# Tuning an antibody against a Vibrio DUF494 protein

The target was a DUF494 family protein from Vibrio, or possibly one domain of it. Its binding site was almost entirely helical, with many charged side chains alongside a tryptophan, leucines and a proline.

Target sequence: MMYAELIDMDDFMLVMTRLGITTDERRDFEYVTSRIEQWLNEASEKDSREFWQTIDDIEEDGILLPDVENIILWSRKLPMAS

The binder was an antibody Fv, numbered here sequentially along each chain.

Starting design: VH: QVQLQESGPGLVKPSETLSLTCTVSGGSISSEGRLWGWIRQPPGKGLEWIGSISHSGSTYYNPSLKSRVTISVDTSKNQFSLKMNSMTAADTAVYYCARAYLYYLPKPGRYELSHFRYWGQGTLVTVSS VL: QSALTQPPSVSGAPGQRVAISCTGSSASISEDNDVHWYQQLPRTAPKLLIYGDSRRSSGVPDRFSGSQSGTSASLVITGLQPEDEADYFCQSFDTSLKAAVFGTGTKVTVL

Modelled complex:
């Protein structure tokens, strides 16, 4: 675990903001996941790939607090609706 | 850290079926957004993707090999497997298992296999009479 | 038929810059496709080097960089070192074949 960094909700929200996902400073699960879903549905192919690559980096390089981990897990399940 | 290891016979007779298993450790095969894949490399040549499978059993195959390839997953054993029918000398290669990502791109409405982050050590399979 | 085209070999002296091209079709490399790069040391498995055109995998030094333009991608190694002597493969997803496709491979020789 030499390179693992703890990723809390503040770290995650900063990453989301840099991707262009605005959350109006709200951090509750239902609001953040709805904003991610709305953003992904409107995102270009390039922006969608940047989102997933960024999520991949967070999961591979960090230790996620449970609330961040839950948001990411929910986001990956979005395609399962079909 | 996720680790993958191939197992199976190193020698297969012509026309027989290759059967390989990949054991996953340091992570769960049931992880969302992942694909578990097989890639081969004939000696001194390049890499060829064979196919991939998700933990839910969705399969993606190289069209040129699809007619003779079956990939399966056993989540209880944290393993996935390759079967390839009708082996010939041209199928002699190092066979790798590897983990990739599966992205859903909502705008075009399609799935896309991305990069392979973790690879097994590879196992040489020789097809010889 | 389904391979991305790479030069068979490139070489450079220690400290020099080498570049490896990877050429595909509009279905395999485009503004809407990403290209990934792997390093394969002798008798070892490939190792992810660059993904998403230009993102370095963890532990990869910044003398490795990737870029993509049109139907081509490029891997650049600056400050070439003896340990960089390896085979290098590009990879993308071909949207027409719905398949992962790899490049033909490039052997980098350090002189």
């Amino acid at each position: 675990m030499m390179y693992a960094e703890l990723i809390d909700m503040d770290d995650f929200m900063l990453v989301m903001t840099r991707l262009g996902i605005t959350t109006d400073e709200r951090r509750d699960f239902e609001y953040v996941t709805s904003r991610i879903e709305q953003w992904l549905n409107e995102a270009s192919e390039k922006d969608s790939r940047e989102f997933w690559q960024t999520i991949d980096d967070i999961e591979e390089d960090g230790i996620l607090l449970p609330d961040v981990e839950n948001i990411i897990l929910w986001s990956r399940k979005l395609p399962m609706a079909s | 850290q996720v680790q993958l290891q191939e197992s199976g016979p190193g020698l297969v007779k012509p026309s027989e079926t290759l059967s390989l298993t990949c054991t996953v450790s340091g992570g769960s095969i049931s992880s969302e957004g992942r694909l578990w894949g097989w890639i081969r490399q004939p000696p001194g040549k390049g890499l060829e993707w064979i196919g991939s499978i998700s933990h839910s059993g969705s399969t993606y195959y190289n069209p040129s090999l699809k007619s003779r390839v079956t990939i399966s997953v056993d989540t209880s054993k944290n393993q996935f497997s390759l079967k390839m029918n009708s082996m010939t000398a041209a199928d002699t290669a190092v066979y790798y298992c590897a983990r990739a990502y599966l992205y859903y791109l909502p705008k075009p409405g399609r799935y896309e296999l991305s990069h392979f982050r973790y690879w097994g050590q590879g196992t040489l399979v020789t097809v010889s009479s | 038929q389904s391979a991305l085209t790479q030069p068979p070999s490139v070489s450079g002296a220690p400290g020099q810059r080498v570049a490896i091209s990877c050429t595909g079709s509009s279905a395999s490399i485009s503004e809407d496709n990403d290209v990934h790069w792997y390093q394969q040391l002798p008798r070892t498995a490939p190792k992810l080097l660059i993904y998403g055109d230009s993102r370095r995998s963890s532990g990869v030094p910044d003398r490795f960089s990737g870029s993509q333009s049109g139907t081509s991608a490029s891997l650049v190694i600056t400050g070439l070192q003896p340990e960089d002597e390896a085979d290098y493969f590009c990879q993308s997803f071909d949207t027409s074949l719905k398949a992962a496709v790899f490049g033909t491979g490039t052997k980098v020789t350090v002189l």

All structures and binding effects below were computed, not measured in a laboratory. Each mutant was made from, and compared with, the best design up to that point, called the parent sequence.

## Heavy-chain G33→T

Against the parent sequence, heavy-chain G33→T was predicted to leave a much poorer binder. This CDR-H1 glycine had only grazed target R76, and the mutant could not be placed reliably. Threonine may have needed more room, or disfavored a backbone shape open to glycine. G33 stayed.

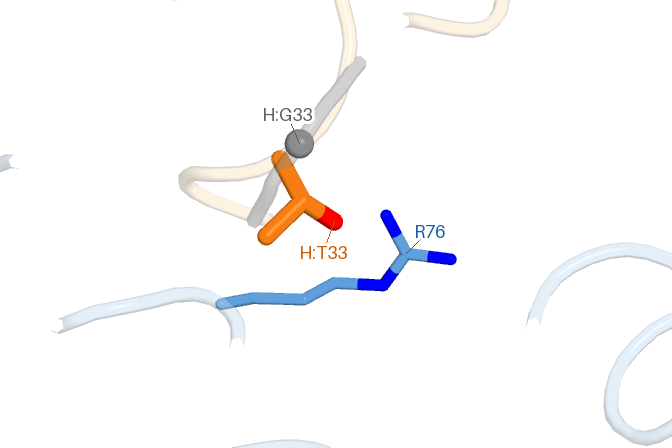
Heavy-chain G33→T near target R76, laid onto the parent's pose, with the old side chain gray, the new one orange and target residues blue. Only one of the repeated predictions is pictured each time, with dashes for its possible hydrogen bonds; a bond that most other predictions lack is treated as absent in the text.

## Heavy-chain Y104→W and light-chain R55→N

Heavy-chain Y104→W with light-chain R55→N was likely beneficial for binding, and became the parent sequence.

In CDR-H3, tryptophan kept the tyrosine's backbone hydrogen bond to target W52 and its packing against P79. In CDR-L2, R55 had formed salt bridges with target E50 and D57 and hydrogen bonds to E50, Q53 and T54, whereas asparagine merely brushed Q53. Heavy-chain Y103 gained contact with target R49, while heavy-chain Y111 lost its hydrogen bond to the P79 backbone.

The arginine's network seemed dispensable, but the contacts did not explain the gain, and neither change could be credited alone.

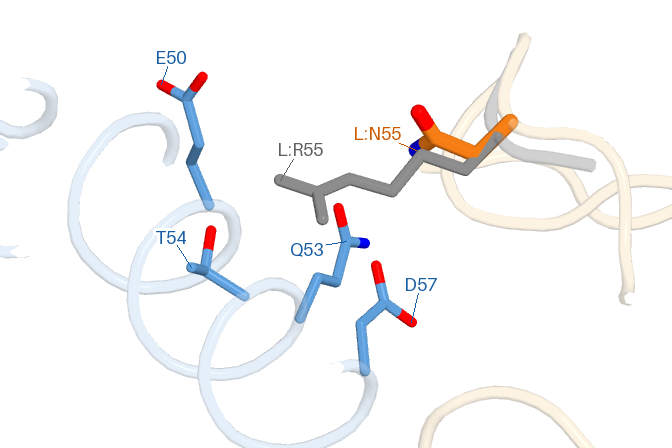
Light-chain R55→N with target E50, Q53, T54 and D57.

## Heavy-chain Y103→R and E112→R

Heavy-chain Y103→R with E112→R made for a far worse predicted binder. In CDR-H3, Y103 had lain against target R49, W52, Q53 and D56, hydrogen bonding to the last, while E112 had formed a salt bridge with R49. No dependable pose emerged. New positive charges beside R49 plausibly repelled it, and the pair was dropped.

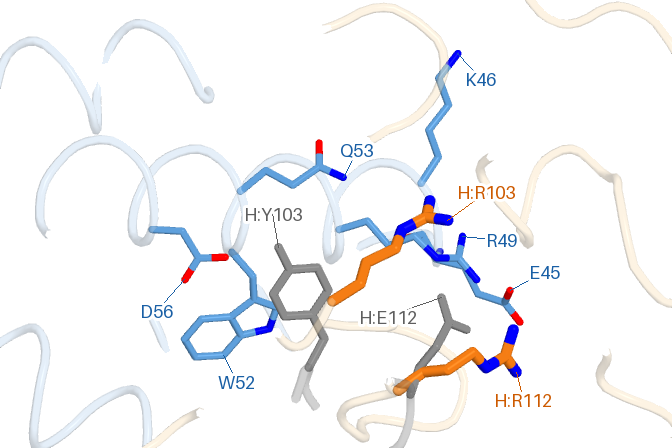
Heavy-chain Y103→R and E112→R, laid onto the parent's pose, near target R49, W52, Q53 and D56.

## Heavy-chain L105→I and P108→G

Heavy-chain L105→I with P108→G was predicted to strengthen binding greatly, and both changes were carried forward.

Within CDR-H3, leucine had rested on target S48 and R49, but isoleucine sat against E45. Proline had packed against E45, which glycine hardly reached, and heavy-chain K107 lost its hydrogen bond to the target E42 backbone. Replacing rigid proline with flexible glycine may have let the loop settle better, though the two changes were never separated.

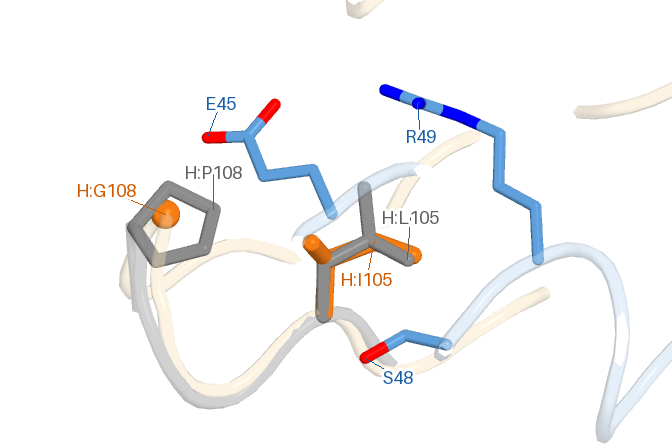
Heavy-chain L105→I and P108→G with target E45, S48 and R49.

## Heavy-chain Y101→R and L102→G

Heavy-chain Y101→R with L102→G likely bound much more loosely than the parent sequence. In CDR-H3, Y101 had packed against target D56 and hydrogen bonded to E60, while L102 had made no consistent target contact. The mutant's placement was uncertain. Arginine might seem suited to those acids, but losing the ring, or loosening the loop with glycine, may have outweighed that. Neither change was kept.

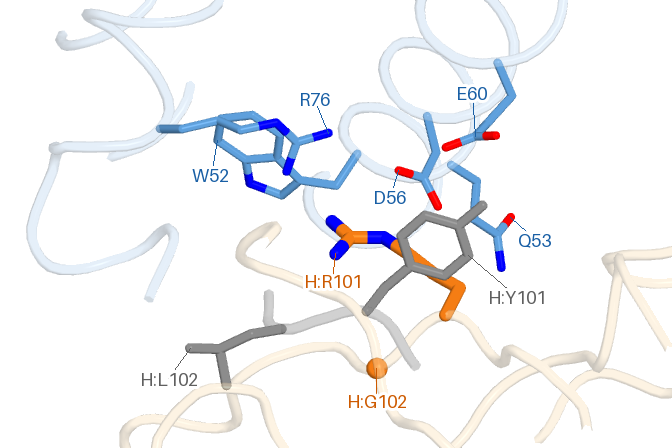
Heavy-chain Y101→R and L102→G near target W52, D56 and E60.

## Heavy-chain G33→Y and R34→G

All told, the mutant with heavy-chain G33→Y and R34→G was expected to bind far more weakly, and was discarded. In CDR-H1, G33 had skimmed target R76, and R34 had paired with D56, E59 and E60 despite the like charge of R76 nearby. No reliable pose was found. The mutant both removed a charge suited to this acidic patch and added bulk where threonine had already fared badly.

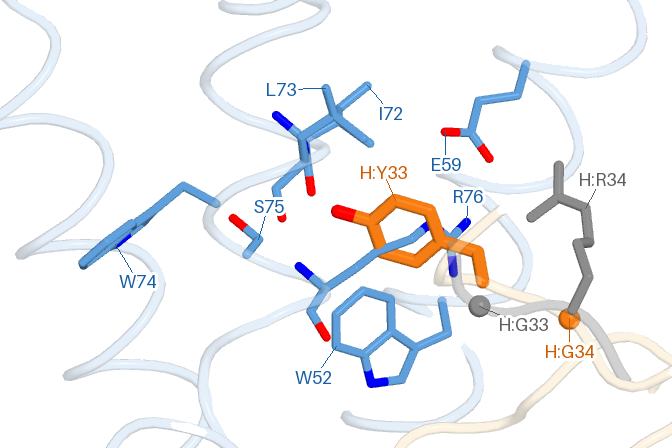
Heavy-chain G33→Y and R34→G, laid onto the parent's pose, near target E59, L73 and R76.

## Heavy-chain Y118→L and light-chain G52→F

Against the parent sequence, heavy-chain Y118→L with light-chain G52→F was predicted to leave a much poorer binder.

In CDR-H3, Y118 had packed against and hydrogen bonded to target E60, while leucine, lacking a hydroxyl, held no lasting contact. In CDR-L2, phenylalanine pressed against target Q53, which glycine had scarcely met. Heavy-chain Y103 lost its contact with Q53, and light-chain D34 lost its hold on Q53 and R49. The new ring may have crowded out better partners. The pair was dropped.

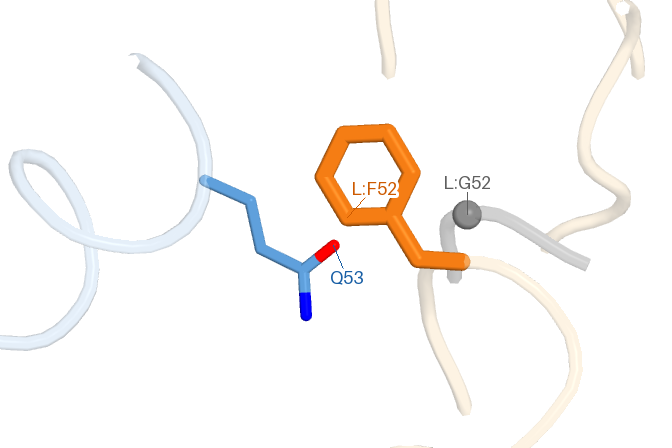
Light-chain G52→F with target Q53.

## Heavy-chain Y118→H and light-chain D34→T

Heavy-chain Y118→H with light-chain D34→T was likely very detrimental to binding, and was not kept. Y118 had bonded to target E60, while D34, in CDR-L1, had touched R49 and hydrogen bonded to Q53. The mutant lacked a trustworthy pose. Histidine may have been too short to reach E60, and threonine removed a negative charge beside R49. Either could have been responsible.

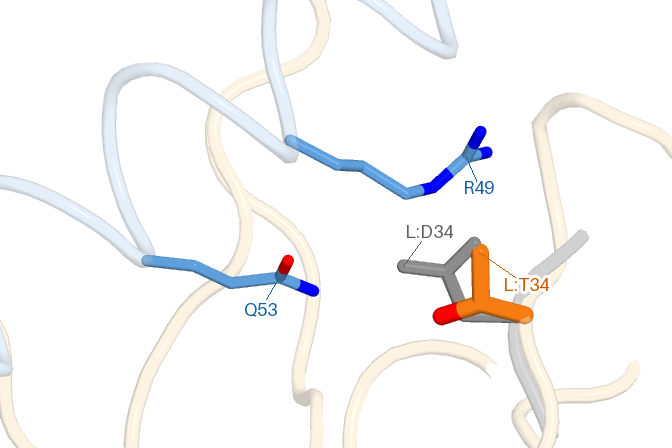
Light-chain D34→T, laid onto the parent's pose, near target R49 and Q53.

## Heavy-chain Y111→M

Heavy-chain Y111→M made for a better predicted binder and became the parent sequence. This CDR-H3 residue packed against target P79 both before and after. The difference appeared at heavy-chain W104, which gained contact with the nonpolar surfaces of target L40, W52 and L78. A slimmer, more flexible methionine probably gave the tryptophan room to settle into that patch.

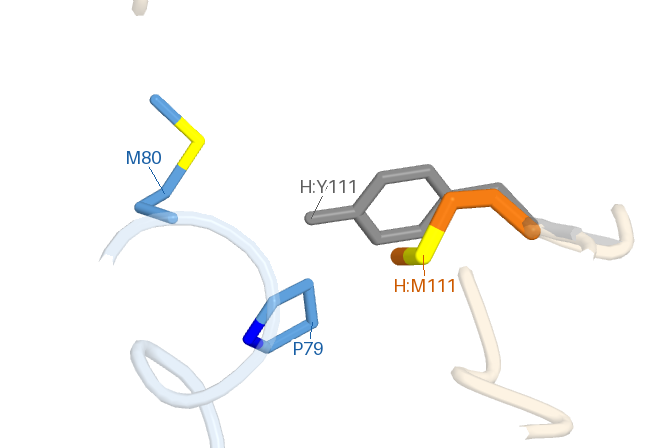
Heavy-chain Y111→M with target P79 and M80.

## Heavy-chain R34→H and I105→F

Heavy-chain R34→H with I105→F was predicted to weaken binding sharply. R34 had formed salt bridges with target E59 and E60, and I105 had rested on E45. The mutant could not be positioned with confidence. Histidine, shorter and mostly neutral, was probably a poor substitute for arginine, and phenylalanine may have been too bulky. Both changes were set aside.

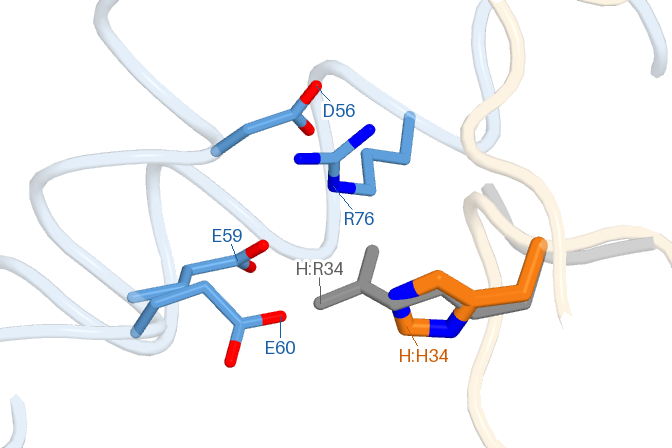
Heavy-chain R34→H, laid onto the parent's pose, near target D56, E59, E60 and R76.

## Light-chain D32→N

Light-chain D32→N likely bound on par with the parent sequence. In CDR-L1, asparagine preserved the aspartate's packing against target E45 and its backbone hydrogen bond to R49. It also removed a negative charge close to E45, but that repulsion apparently mattered little. D32 stayed.

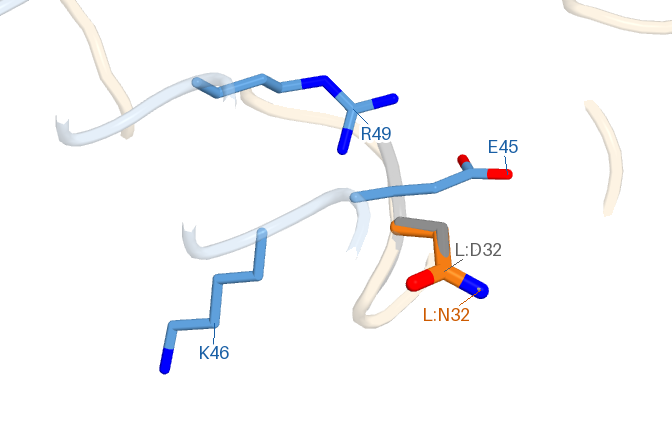
Light-chain D32→N with target E45, K46 and R49.

## Heavy-chain Y103→R

All told, the mutant with heavy-chain Y103→R alone was expected to bind far more weakly. Tyrosine had spanned target R49, W52, Q53 and D56, and arginine yielded no credible pose. This change was therefore damaging even without E112→R. A flat ring with a hydroxyl for D56 probably suited the surface better than a flexible positive chain beside R49. Y103 stayed.

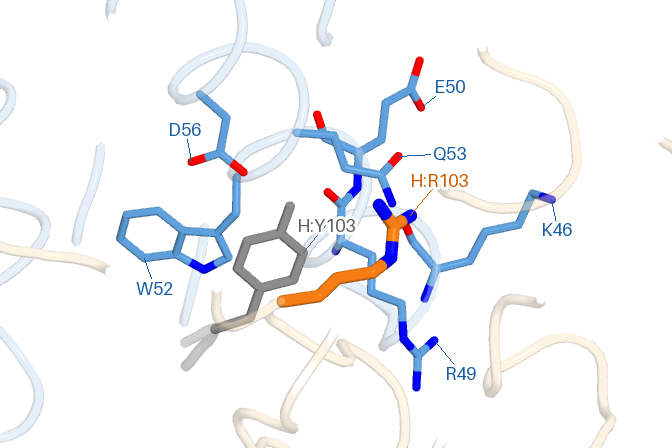
Heavy-chain Y103→R, laid onto the parent's pose, near target R49, W52, Q53 and D56.

## Heavy-chain E112→K and light-chain Y51→H

Against the parent sequence, heavy-chain E112→K with light-chain Y51→H was predicted to leave a much poorer binder. E112 had paired with target R49, and the framework residue Y51 had hydrogen bonded to target D57. The mutant's pose was unresolved. Lysine may have repelled R49, and histidine may have fallen short of D57. Neither was kept.

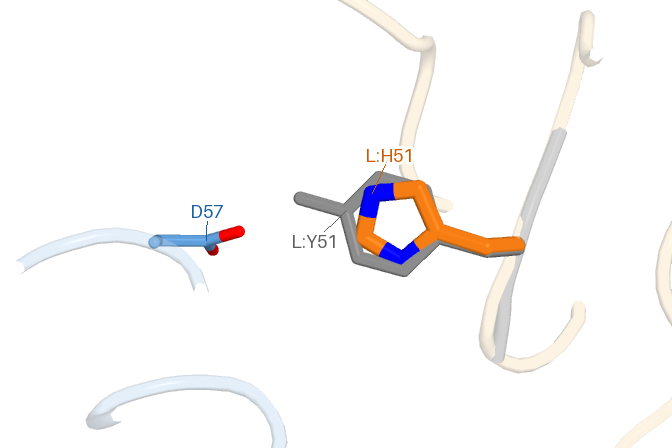
Light-chain Y51→H, laid onto the parent's pose, near target D57.

## Heavy-chain E112→Q

Heavy-chain E112→Q was likely very detrimental to binding. The salt bridge to target R49 shrank to a glancing contact, and heavy-chain Y103 lost its packing and hydrogen bond with target D56. Heavy-chain R110 no longer sat near the like charge of R49, but this did not compensate. Glutamine closely matches glutamate in shape, so the negative charge probably mattered, consistent with the arginine and lysine mutants. E112 stayed.

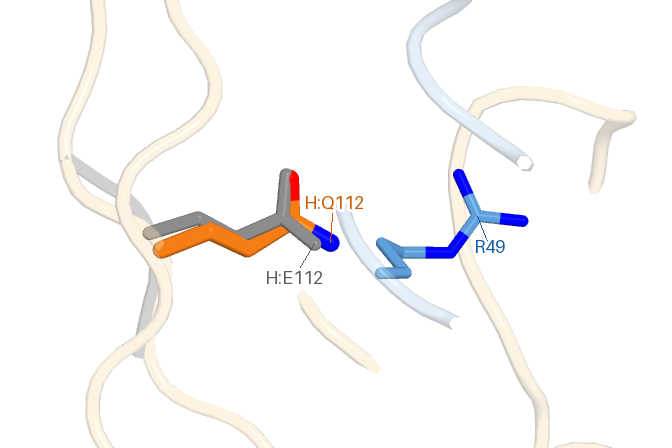
Heavy-chain E112→Q with target R49.

## Heavy-chain K107→M

Heavy-chain K107→M made for a far worse predicted binder and was discarded. This CDR-H3 lysine had packed against target E45, and methionine gave no convincing pose. That modest contact did not explain so large a loss, though a positive charge near target E42 and E45 may have helped.

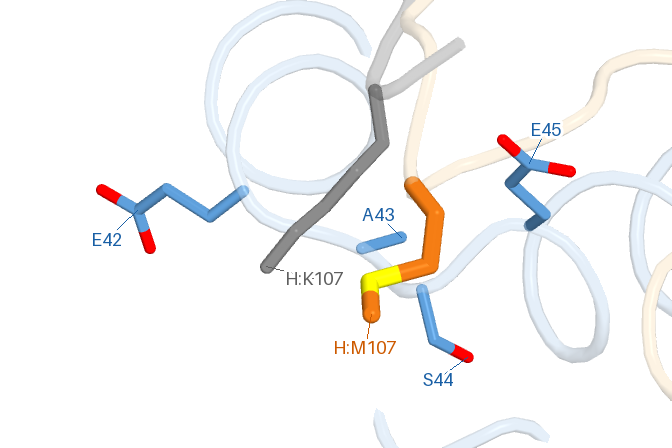
Heavy-chain K107→M, laid onto the parent's pose, near target E42 and E45.

## What the target wanted

The best design carried heavy-chain Y104→W, L105→I, P108→G and Y111→M, plus light-chain R55→N. It was predicted to bind far better than the starting design, with a confidently modelled interface.

Final design: VH: QVQLQESGPGLVKPSETLSLTCTVSGGSISSEGRLWGWIRQPPGKGLEWIGSISHSGSTYYNPSLKSRVTISVDTSKNQFSLKMNSMTAADTAVYYCARAYLYWIPKGGRMELSHFRYWGQGTLVTVSS VL: QSALTQPPSVSGAPGQRVAISCTGSSASISEDNDVHWYQQLPRTAPKLLIYGDSNRSSGVPDRFSGSQSGTSASLVITGLQPEDEADYFCQSFDTSLKAAVFGTGTKVTVL

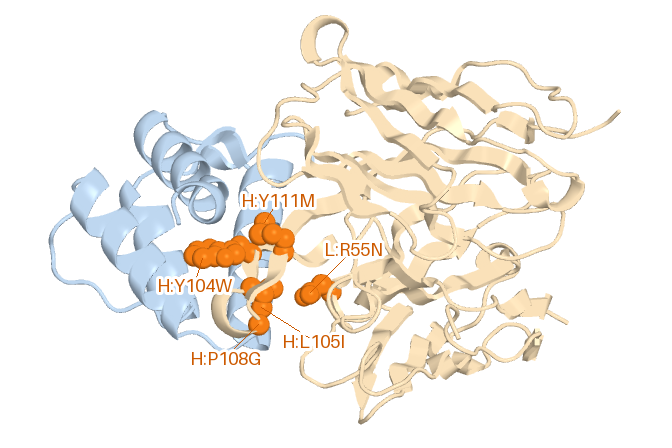
The whole final complex, with the target pale blue, the binder pale orange and side chains that differ from the start as orange spheres.

The predictions favored an interface carried largely by CDR-H3. Single changes supported heavy-chain tyrosine at 103 across target W52 and D56, a negative charge at 112 for target R49, lysine at 107 beside target E45, and glycine at 33. They also favored flexible methionine at heavy-chain 111, with W104 against the target's nonpolar L40, W52, L78 and P79. Heavy-chain I105 and G108 were supported as a pair.

The target's acidic D57, E59 and E60 were met by positive charges from heavy-chain R34, R99 and R117, and by tyrosine hydroxyls from heavy-chain Y101 and Y118 and light-chain Y51. Light-chain D34 supplied a polar partner for target Q53. These were less firmly established, having been changed only in pairs or not at all. Light-chain 32 accepted either aspartate or asparagine.

The predictions argued against new positive charges beside target R49, neutralizing heavy-chain E112 or K107, and adding bulk at heavy-chain 33 or, less certainly, light-chain 52.